# Tuning a minibinder against a DUF302 protein

The target is a DUF302 domain-containing protein from Sulfolobaceae.

Target sequence: MFNVKECKLGFNECVKTLIERIKSSGAEVFAIIDHSENARKVGLSLEPTIVIYFGNPSVGTLLMLHNRHVAYELPLRFLVWSENNVVKIGYRKPSEVGEEYDIRNKELLDKMDKFVEGLLSNL

Starting binder: GSLSRETVEELAAIIAEQAGGDLEKAAKLARFLRNLDFGDEETKELMIELMRPRLPPEVFREFVRELRAQ

Backbone model:
């Protein structure tokens, strides 16, 4: 299930805050894909839309050792976009991804869910 | 709850390999474990004892300092 939360900040501030929170938590930002910038480069218009790829390699490795196929869904991602003057954040819960890939470590997945939701707290 | 002993043992091995002799990496990994809320004080002590033989002394001290940070 794809989860969506409204971000009360402007687009750039929302992105900056998420990146700062990810880094301060000890997690890493692996990549950022800016879809609206990619569109602009070819003469197309898209309201601001980016994907932040983040996570922790140790936890990611542990999940992949349990089921290598989960690598297709990693690292974790936040989609951030502006729609009708509302900034939104989209993500999949680690536990939902884990269920699809038969990851047996339910307690770890629950901790990952809470970690991700904590990054979004009060936004 | 706390992560199981088996999970903590697996993470300790992987984290030690990732940290190596790097103080900043060790601190970052400890901070992540803390922010993951991986376990209670007993579970944190298990992690600490698992990491002690796996990290150089100065790296181990930095890991513990960050893991126990408030």
């Amino acid at each position: 299930m794809f989860n969506v939360k409204e971000c009360k900040l402007g687009f750039n501030e929302c992105v900056k805050t998420l990146i700062e929170r990810i880094k301060s938590s000890g997690a890493e930002v692996f990549a950022i894909i800016d879809h609206s910038e990619n569109a602009r480069k070819v003469g197309l218009s898209l309201e601001p839309t980016i994907v932040i790829y983040f996570g922790n390699p140790s936890v990611g490795t542990l999940l992949m050792l349990h089921n290598r196929h989960v690598a297709y869904e990693l690292p974790l991602r936040f989609l951030v976009w502006s729609e009708n003057n509302v900034v939104k954040i989209g993500y999949r819960k680690p536990s939902e991804v884990g269920e699809e890939y038969d990851i047996r470590n339910k307690e770890l997945l629950d901790k990952m869910d809470k970690f991700v939701e904590g990054l979004l707290s009060n936004l | 709850g706390s992560l199981s002993r088996e999970t903590v043992e697996e993470l300790a091995a992987i984290i030690a390999e990732q940290a190596g002799g790097d103080l900043e990496k060790a601190a970052k990994l400890a901070r992540f474990l803390r922010n993951l809320d991986f376990g209670d004080e007993e579970t944190k002590e298990l992690m600490i004892e698992l990491m002690r033989p796996r990290l150089p002394p100065e790296v181990f001290r930095e890991f513990v300092r960050e893991l126990r940070a408030q």

Every structure and outcome here is a computer prediction, not a laboratory measurement.

## 1. Q18E, K28R and N35S

Q: True or false: the Q18E/K28R/N35S mutant is predicted to bind better than the starting baseline.

A: True, and it becomes the baseline. On the binder's second helix, Arg28 keeps lysine's salt bridge to the target's Glu28 and adds packing against it. Ser35 preserves a hydrogen bond to the backbone of the target's Ser25 and also touches Phe115. These snugger fits may outweigh a cost on the first helix, where Glu18 still hydrogen-bonds to the target's Ser58 but loses a bond to its backbone and puts negative charge near Glu28.

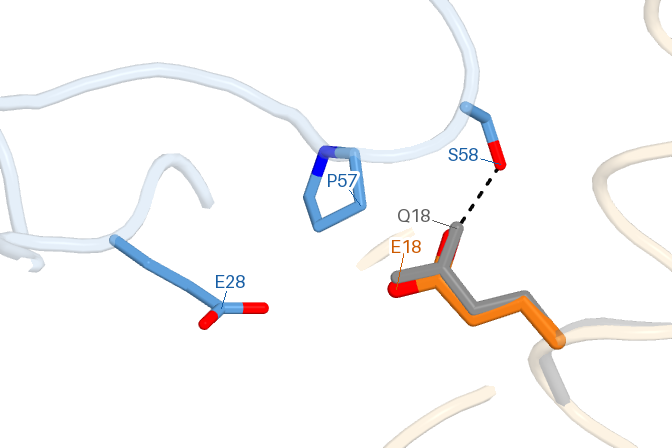
Q18E near the target's Glu28, Pro57 and Ser58, with the old side chain gray, the new one orange and target residues blue. Dashes in these pictures mark polar contacts in a single prediction; some don't hold up in repeat predictions, and the text doesn't count them.

## 2. L23P and F38I

Q: What do L23P and F38I do to predicted affinity?

A: They raise it, and both are carried forward. The replaced residues' contacts don't explain why: position 23, in the second helix, has no lasting hold on the target, and loop residue 38 only grazes the target's Lys111 before and after. The effect may be indirect, since the binder's Ser4 gains hydrogen bonds to the target's Glu107.

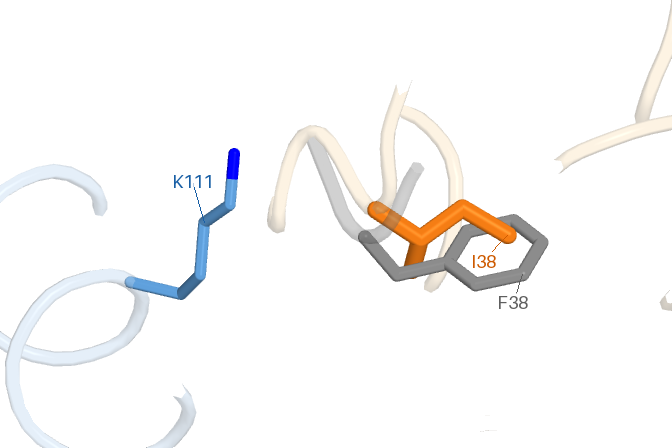
F38I beside the target's Lys111.

## 3. L29A, R31M and F32I

Q: Do L29A, R31M and F32I leave modelled binding better or worse than the baseline's?

A: Worse. All three lie in the second helix. Phe32 nestles among the target's Gly26, Ala27, Asn56, Val59 and Phe115, while its backbone hydrogen-bonds to Ser25. The smaller isoleucine loses Val59 and that bond. Met31 trades a hydrogen bond to the backbone of the target's Ser24 for packing, and Ala29 gives up a faint touch on Asn56. A poorer fit at 32 is a plausible cause, though it isn't tested alone.

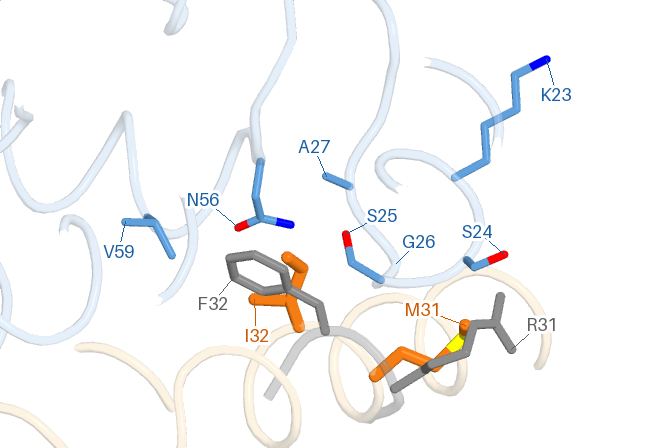
F32I and R31M with the target's Lys23 through Ala27, Asn56 and Val59.

## 4. L3G and E18Y

Q: If the L3G/E18Y mutant were built, would we expect it to beat the baseline?

A: Probably not; it is predicted to fall far short, with no reliable bound arrangement. In the baseline, Leu3 in the N-terminal loop rests on the target's Glu107 and Lys111, and Glu18 hydrogen-bonds to Ser58. Glycine removes the first side chain and tyrosine could crowd the second site, but without a dependable structure these are guesses.

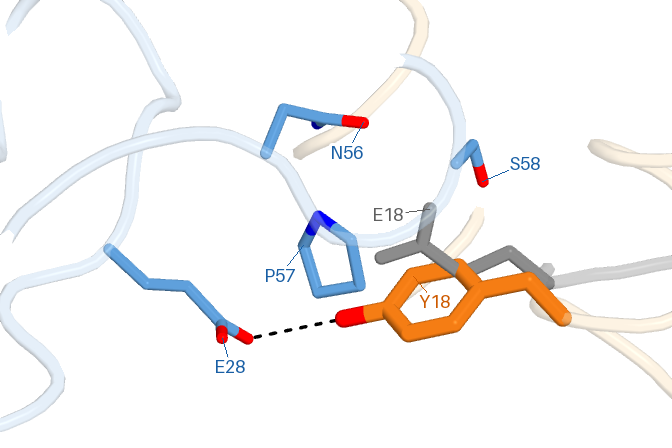
E18Y with the target's Glu28, Asn56, Pro57 and Ser58.

## 5. E10Q and F32Y

Q: True or false: the E10Q/F32Y mutant should outperform the baseline in predicted binding.

A: False, it underperforms. Gln10, in the first helix, leans on the target's Leu62 just as glutamate does, and Tyr32 keeps all of phenylalanine's partners, so contacts offer no explanation. Tyrosine's hydroxyl may be unwelcome near the target's nonpolar Val59 and Phe115, or the lost charge at 10 may matter.

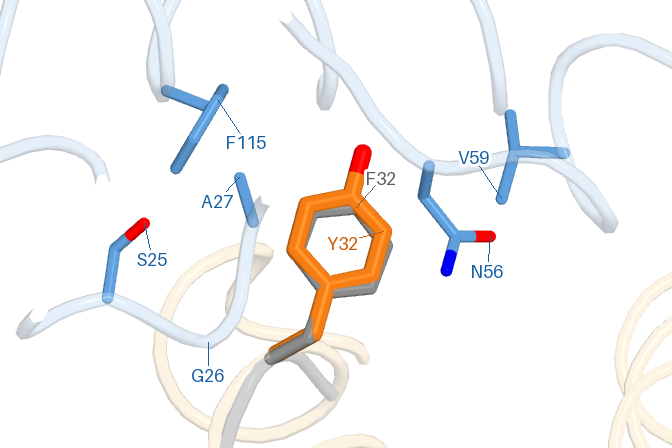
F32Y among the target's Ser25, Gly26, Ala27, Asn56, Val59 and Phe115.

## 6. L11I and F32S

Q: How do L11I and F32S affect computed affinity?

A: They lower it sharply, and the binder's placement becomes uncertain. Serine is small and polar, so it probably leaves empty the space that Phe32 fills. Isoleucine's branching close to the backbone could also upset the first helix, where Leu11 meets the target's Leu62.

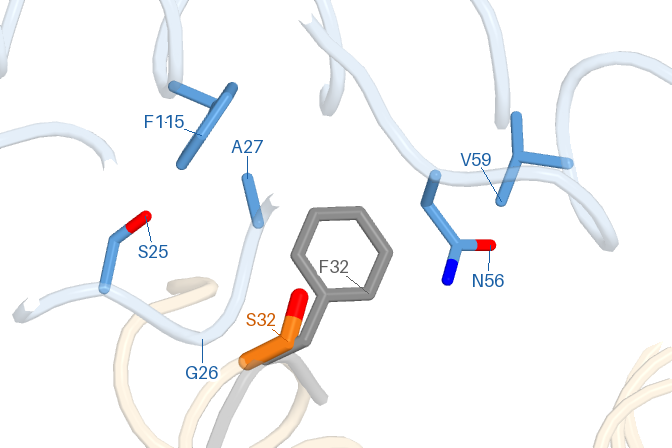
F32S laid onto the baseline's pose, with the target's Ser25, Gly26, Ala27, Asn56, Val59 and Phe115.

## 7. R28Y and R31T

Q: With R28Y and R31T, is predicted binding better or worse than the baseline's?

A: Far worse. The binder's Tyr28 lies against the target's Gly26 and Ala27 and hydrogen-bonds to the Ala27 backbone, but the salt bridge to Glu28 is gone. Thr31 touches Ser25 and Gly26 while losing arginine's bond to Ser24. Removing two positive charges near an acidic target residue likely costs more than the new contacts return.

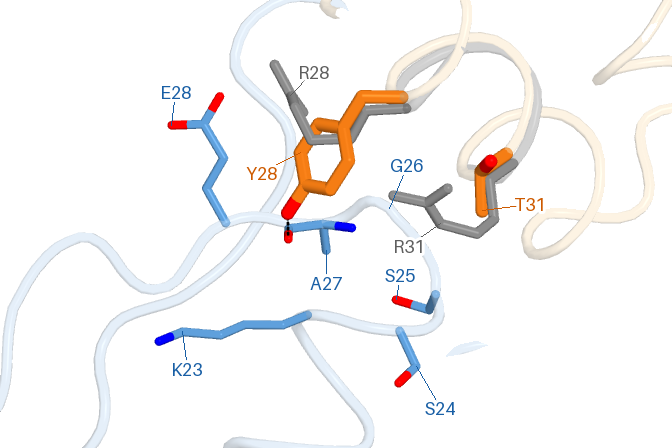
R28Y and R31T along the target's Lys23 through Glu28.

## 8. L11Y and I38R

Q: Would an L11Y/I38R mutant be expected to bind better than the baseline?

A: Probably not; it is predicted to trail by a wide margin. Tyr11 touches more of the target, adding Ser58 and Val59 to Leu62, while Arg38 makes no stable contact. The binder's Asp40 gains a salt bridge to Lys111, but Gly1 and Ser4 lose their hydrogen bonds to the target. The bulky ring may be nudging the first helix out of place.

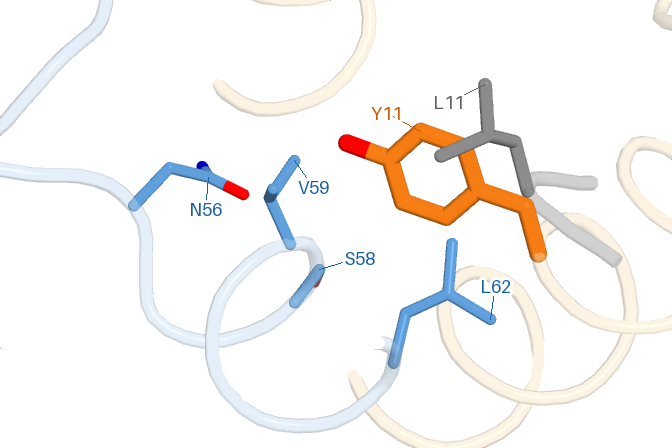
L11Y against the target's Asn56, Ser58, Val59 and Leu62.

## 9. S4A and F32M

Q: True or false: in the prediction, the S4A/F32M mutant binds better than the baseline.

A: False, it does much worse. Ala4, in the N-terminal loop, loses both of serine's hydrogen bonds to the target's Glu107. Met32 keeps the backbone bond to Ser25 but no longer reaches Ala27 or Phe115, and several first-helix contacts also drop away. A flexible chain seems a poor substitute for a flat ring, though both replacements may contribute.

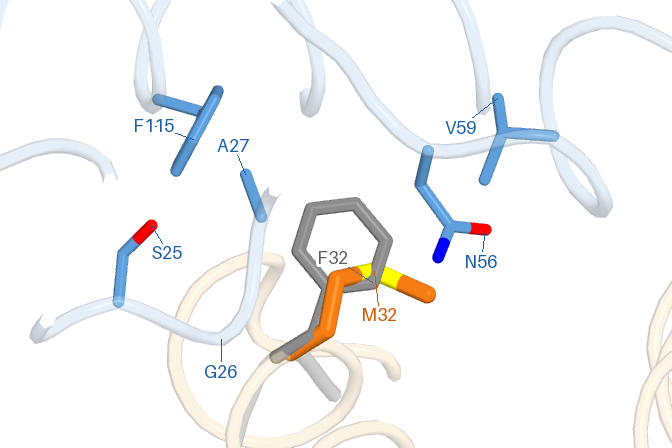
F32M with the target's Ser25, Gly26, Ala27, Asn56, Val59 and Phe115.

## 10. S35A and D37G

Q: What happens to predicted affinity with S35A and D37G?

A: It falls steeply. Ala35 still touches the target's Ser25 and Phe115 but has no hydroxyl to bond with the Ser25 backbone. Gly37, in the loop after the second helix, keeps a backbone hydrogen bond to the target's Lys111 and loses aspartate's salt bridge. Shedding both polar links probably loosens this end of the helix.

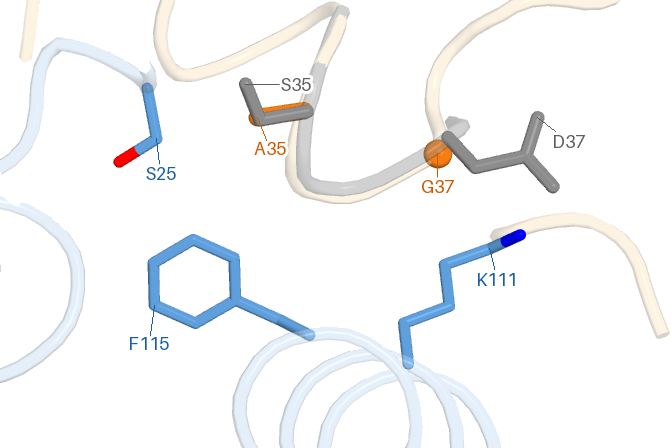
S35A and D37G near the target's Ser25, Lys111 and Phe115.

## 11. T7K and R28H

Q: Do T7K and R28H make modelled binding better or worse than the baseline's?

A: Much worse, and no trustworthy complex emerges. In the baseline, Thr7 on the first helix hydrogen-bonds to the target's Asn105 and Glu107, a close arrangement that a long lysine may not fit. Histidine is shorter than arginine and mostly neutral, so it is unlikely to preserve the salt bridge to the target's Glu28.

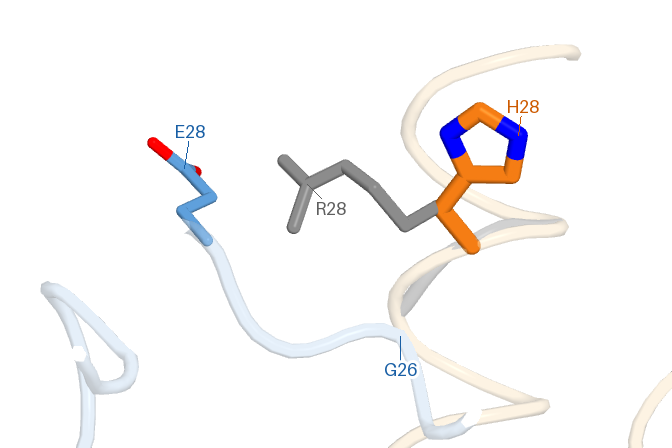
R28H laid onto the baseline's pose, beside the target's Gly26 and Glu28.

## 12. G1S and L29N

Q: Supposing the G1S/L29N mutant were made, would it be expected to beat the baseline?

A: Most likely, yes, and it becomes the new baseline. Leu29 only brushes the target's Asn56, whereas Asn29 hydrogen-bonds to it, plausibly a better match for a polar neighbor. Ser1 keeps glycine's backbone bond to Lys111. The binder's Leu3 and Leu11 pick up the target's Leu108 and Val59, respectively. Ser4 and Thr7 lose their bonds to Glu107, which suggests those are dispensable.

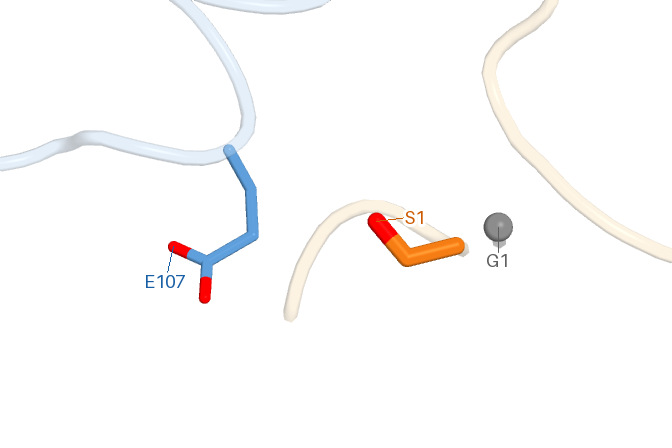
G1S near the target's Glu107.

## 13. R28A and L36F

Q: True or false: the R28A/L36F mutant is predicted to outdo the baseline at binding.

A: False, it falls far behind. The binder's Ala28 loses the salt bridge and only skims the target's Gly26. At the end of the second helix, Phe36 adds the target's Leu108 and Phe115 to leucine's partners, Lys111 and Met112, while Ser35 loses touch with Phe115. The extra packing apparently cannot replace the charge pair, and the ring may itself crowd the site.

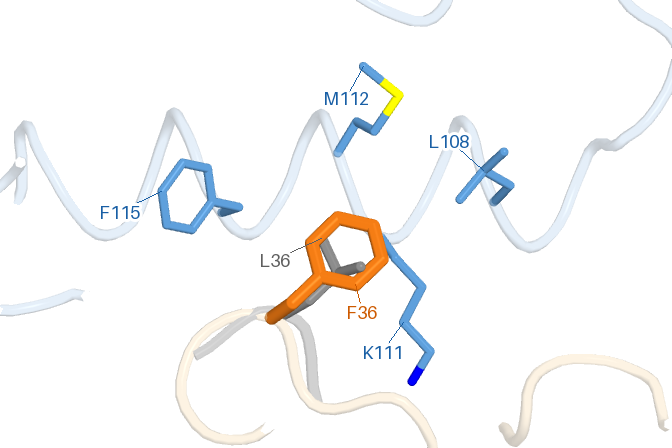
L36F among the target's Leu108, Lys111, Met112 and Phe115.

## 14. F32V and D37W

Q: What do F32V and D37W do to computed affinity?

A: They lower it. Val32 keeps the backbone bond to Ser25 but misses the target's Ala27, Val59 and Phe115. Trp37 lies against Lys111 in place of a backbone hydrogen bond. The binder's Glu10 gains a bond to the target's His66, while Arg28 loses its salt bridge, hinting that the binder shifts when position 32 is underfilled.

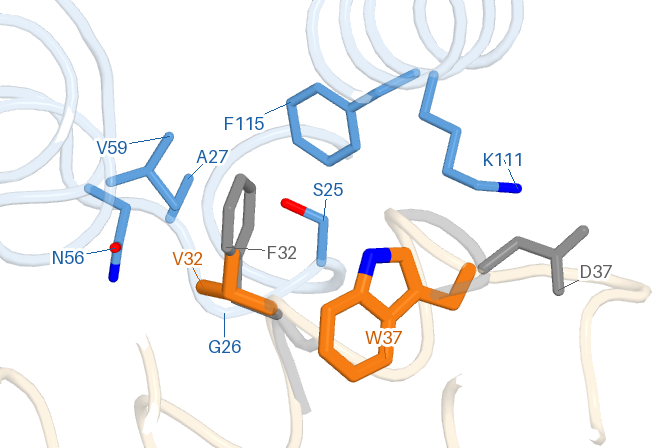
F32V and D37W with the target's Ser25, Gly26, Ala27, Asn56, Val59, Lys111 and Phe115.

## 15. S1P and L3Y

Q: Is predicted binding better or worse than the baseline's after S1P and L3Y?

A: Far worse. Pro1 loses the backbone bond to the target's Lys111. Tyr3 adds Lys111 to leucine's partners, Glu107 and Leu108, and the binder's Ser4 and Thr7 regain their bonds to Glu107. However, Leu11, Ile14 and Leu36 each lose a packing partner, so the reshaped N-terminus may be disturbing more valuable contacts.

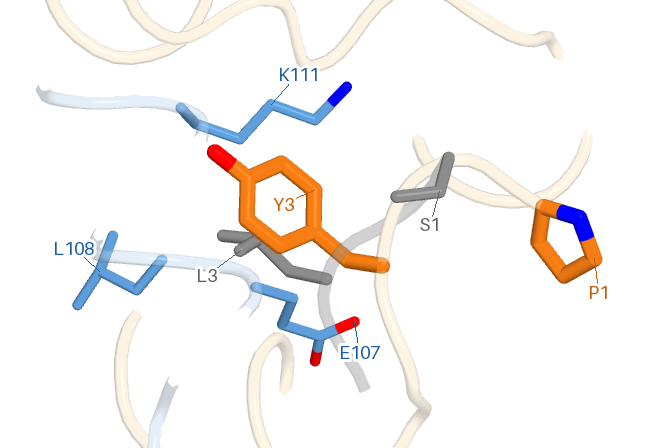
L3Y and S1P beside the target's Glu107, Leu108 and Lys111.

## 16. S1G, R28K and N29Q

Q: If built, would the S1G/R28K/N29Q mutant be expected to bind better than the baseline?

A: Probably not; it is predicted to fall short. The binder's Gly1 still bonds to the target's Lys111, Lys28 still pairs with Glu28, and Gln29 still bonds to Asn56. The only contact lost is between the binder's Ile14 and the target's Thr61, which hardly explains the drop. Side-chain length and hydrogen-bond geometry may matter here.

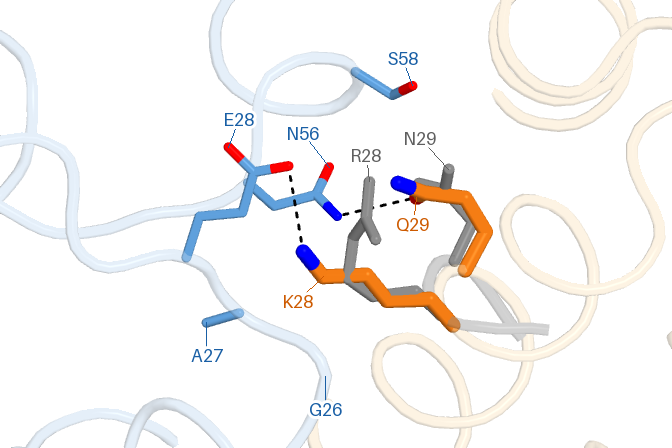
R28K and N29Q with the target's Gly26, Ala27, Glu28, Asn56 and Ser58.

## What the target wants

The best design is mutant 12, which carries G1S, Q18E, L23P, K28R, L29N, N35S and F38I. It has a confidently modelled interface and is predicted to bind far better than the start.

Final binder: SSLSRETVEELAAIIAEEAGGDPEKAARNARFLRSLDIGDEETKELMIELMRPRLPPEVFREFVRELRAQ

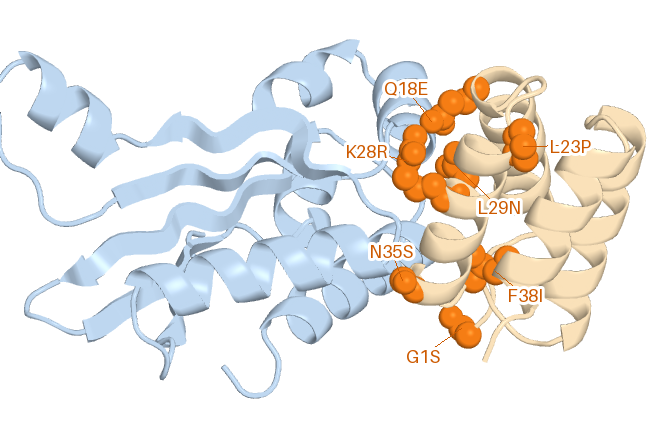
The final complex, with the target pale blue, the binder pale orange and side chains that differ from the start as orange spheres.

Replacements always come in groups here, so each preference is an inference. On the binder's second helix, the predictions favor phenylalanine at 32, filling the space between the target's Gly26, Ala27, Asn56, Val59 and Phe115. Around it they favor arginine at 28 to pair with the target's Glu28, asparagine at 29 for Asn56, serine at 35 for the Ser25 backbone, and leucine at 36 against Lys111 and Met112.

On the first helix, they favor the aliphatic Leu11 and Ile14 against the target's helix from Ser58 to Leu62, with Thr7 hydrogen-bonding to Asn105 and Glu18 to Ser58. In the binder's loops, Leu3 covers the target's Glu107 and Leu108, while the backbones of Ser1 and Asp37 hold Lys111.

The predictions argue against shrinking Phe32 or adding a hydroxyl to it, removing the positive charge at 28, or stripping the polar side chains from 35 and 37. They also discourage aromatic rings at 3, 11 and 36, which touch more of the target yet appear only in mutants predicted to bind much less well.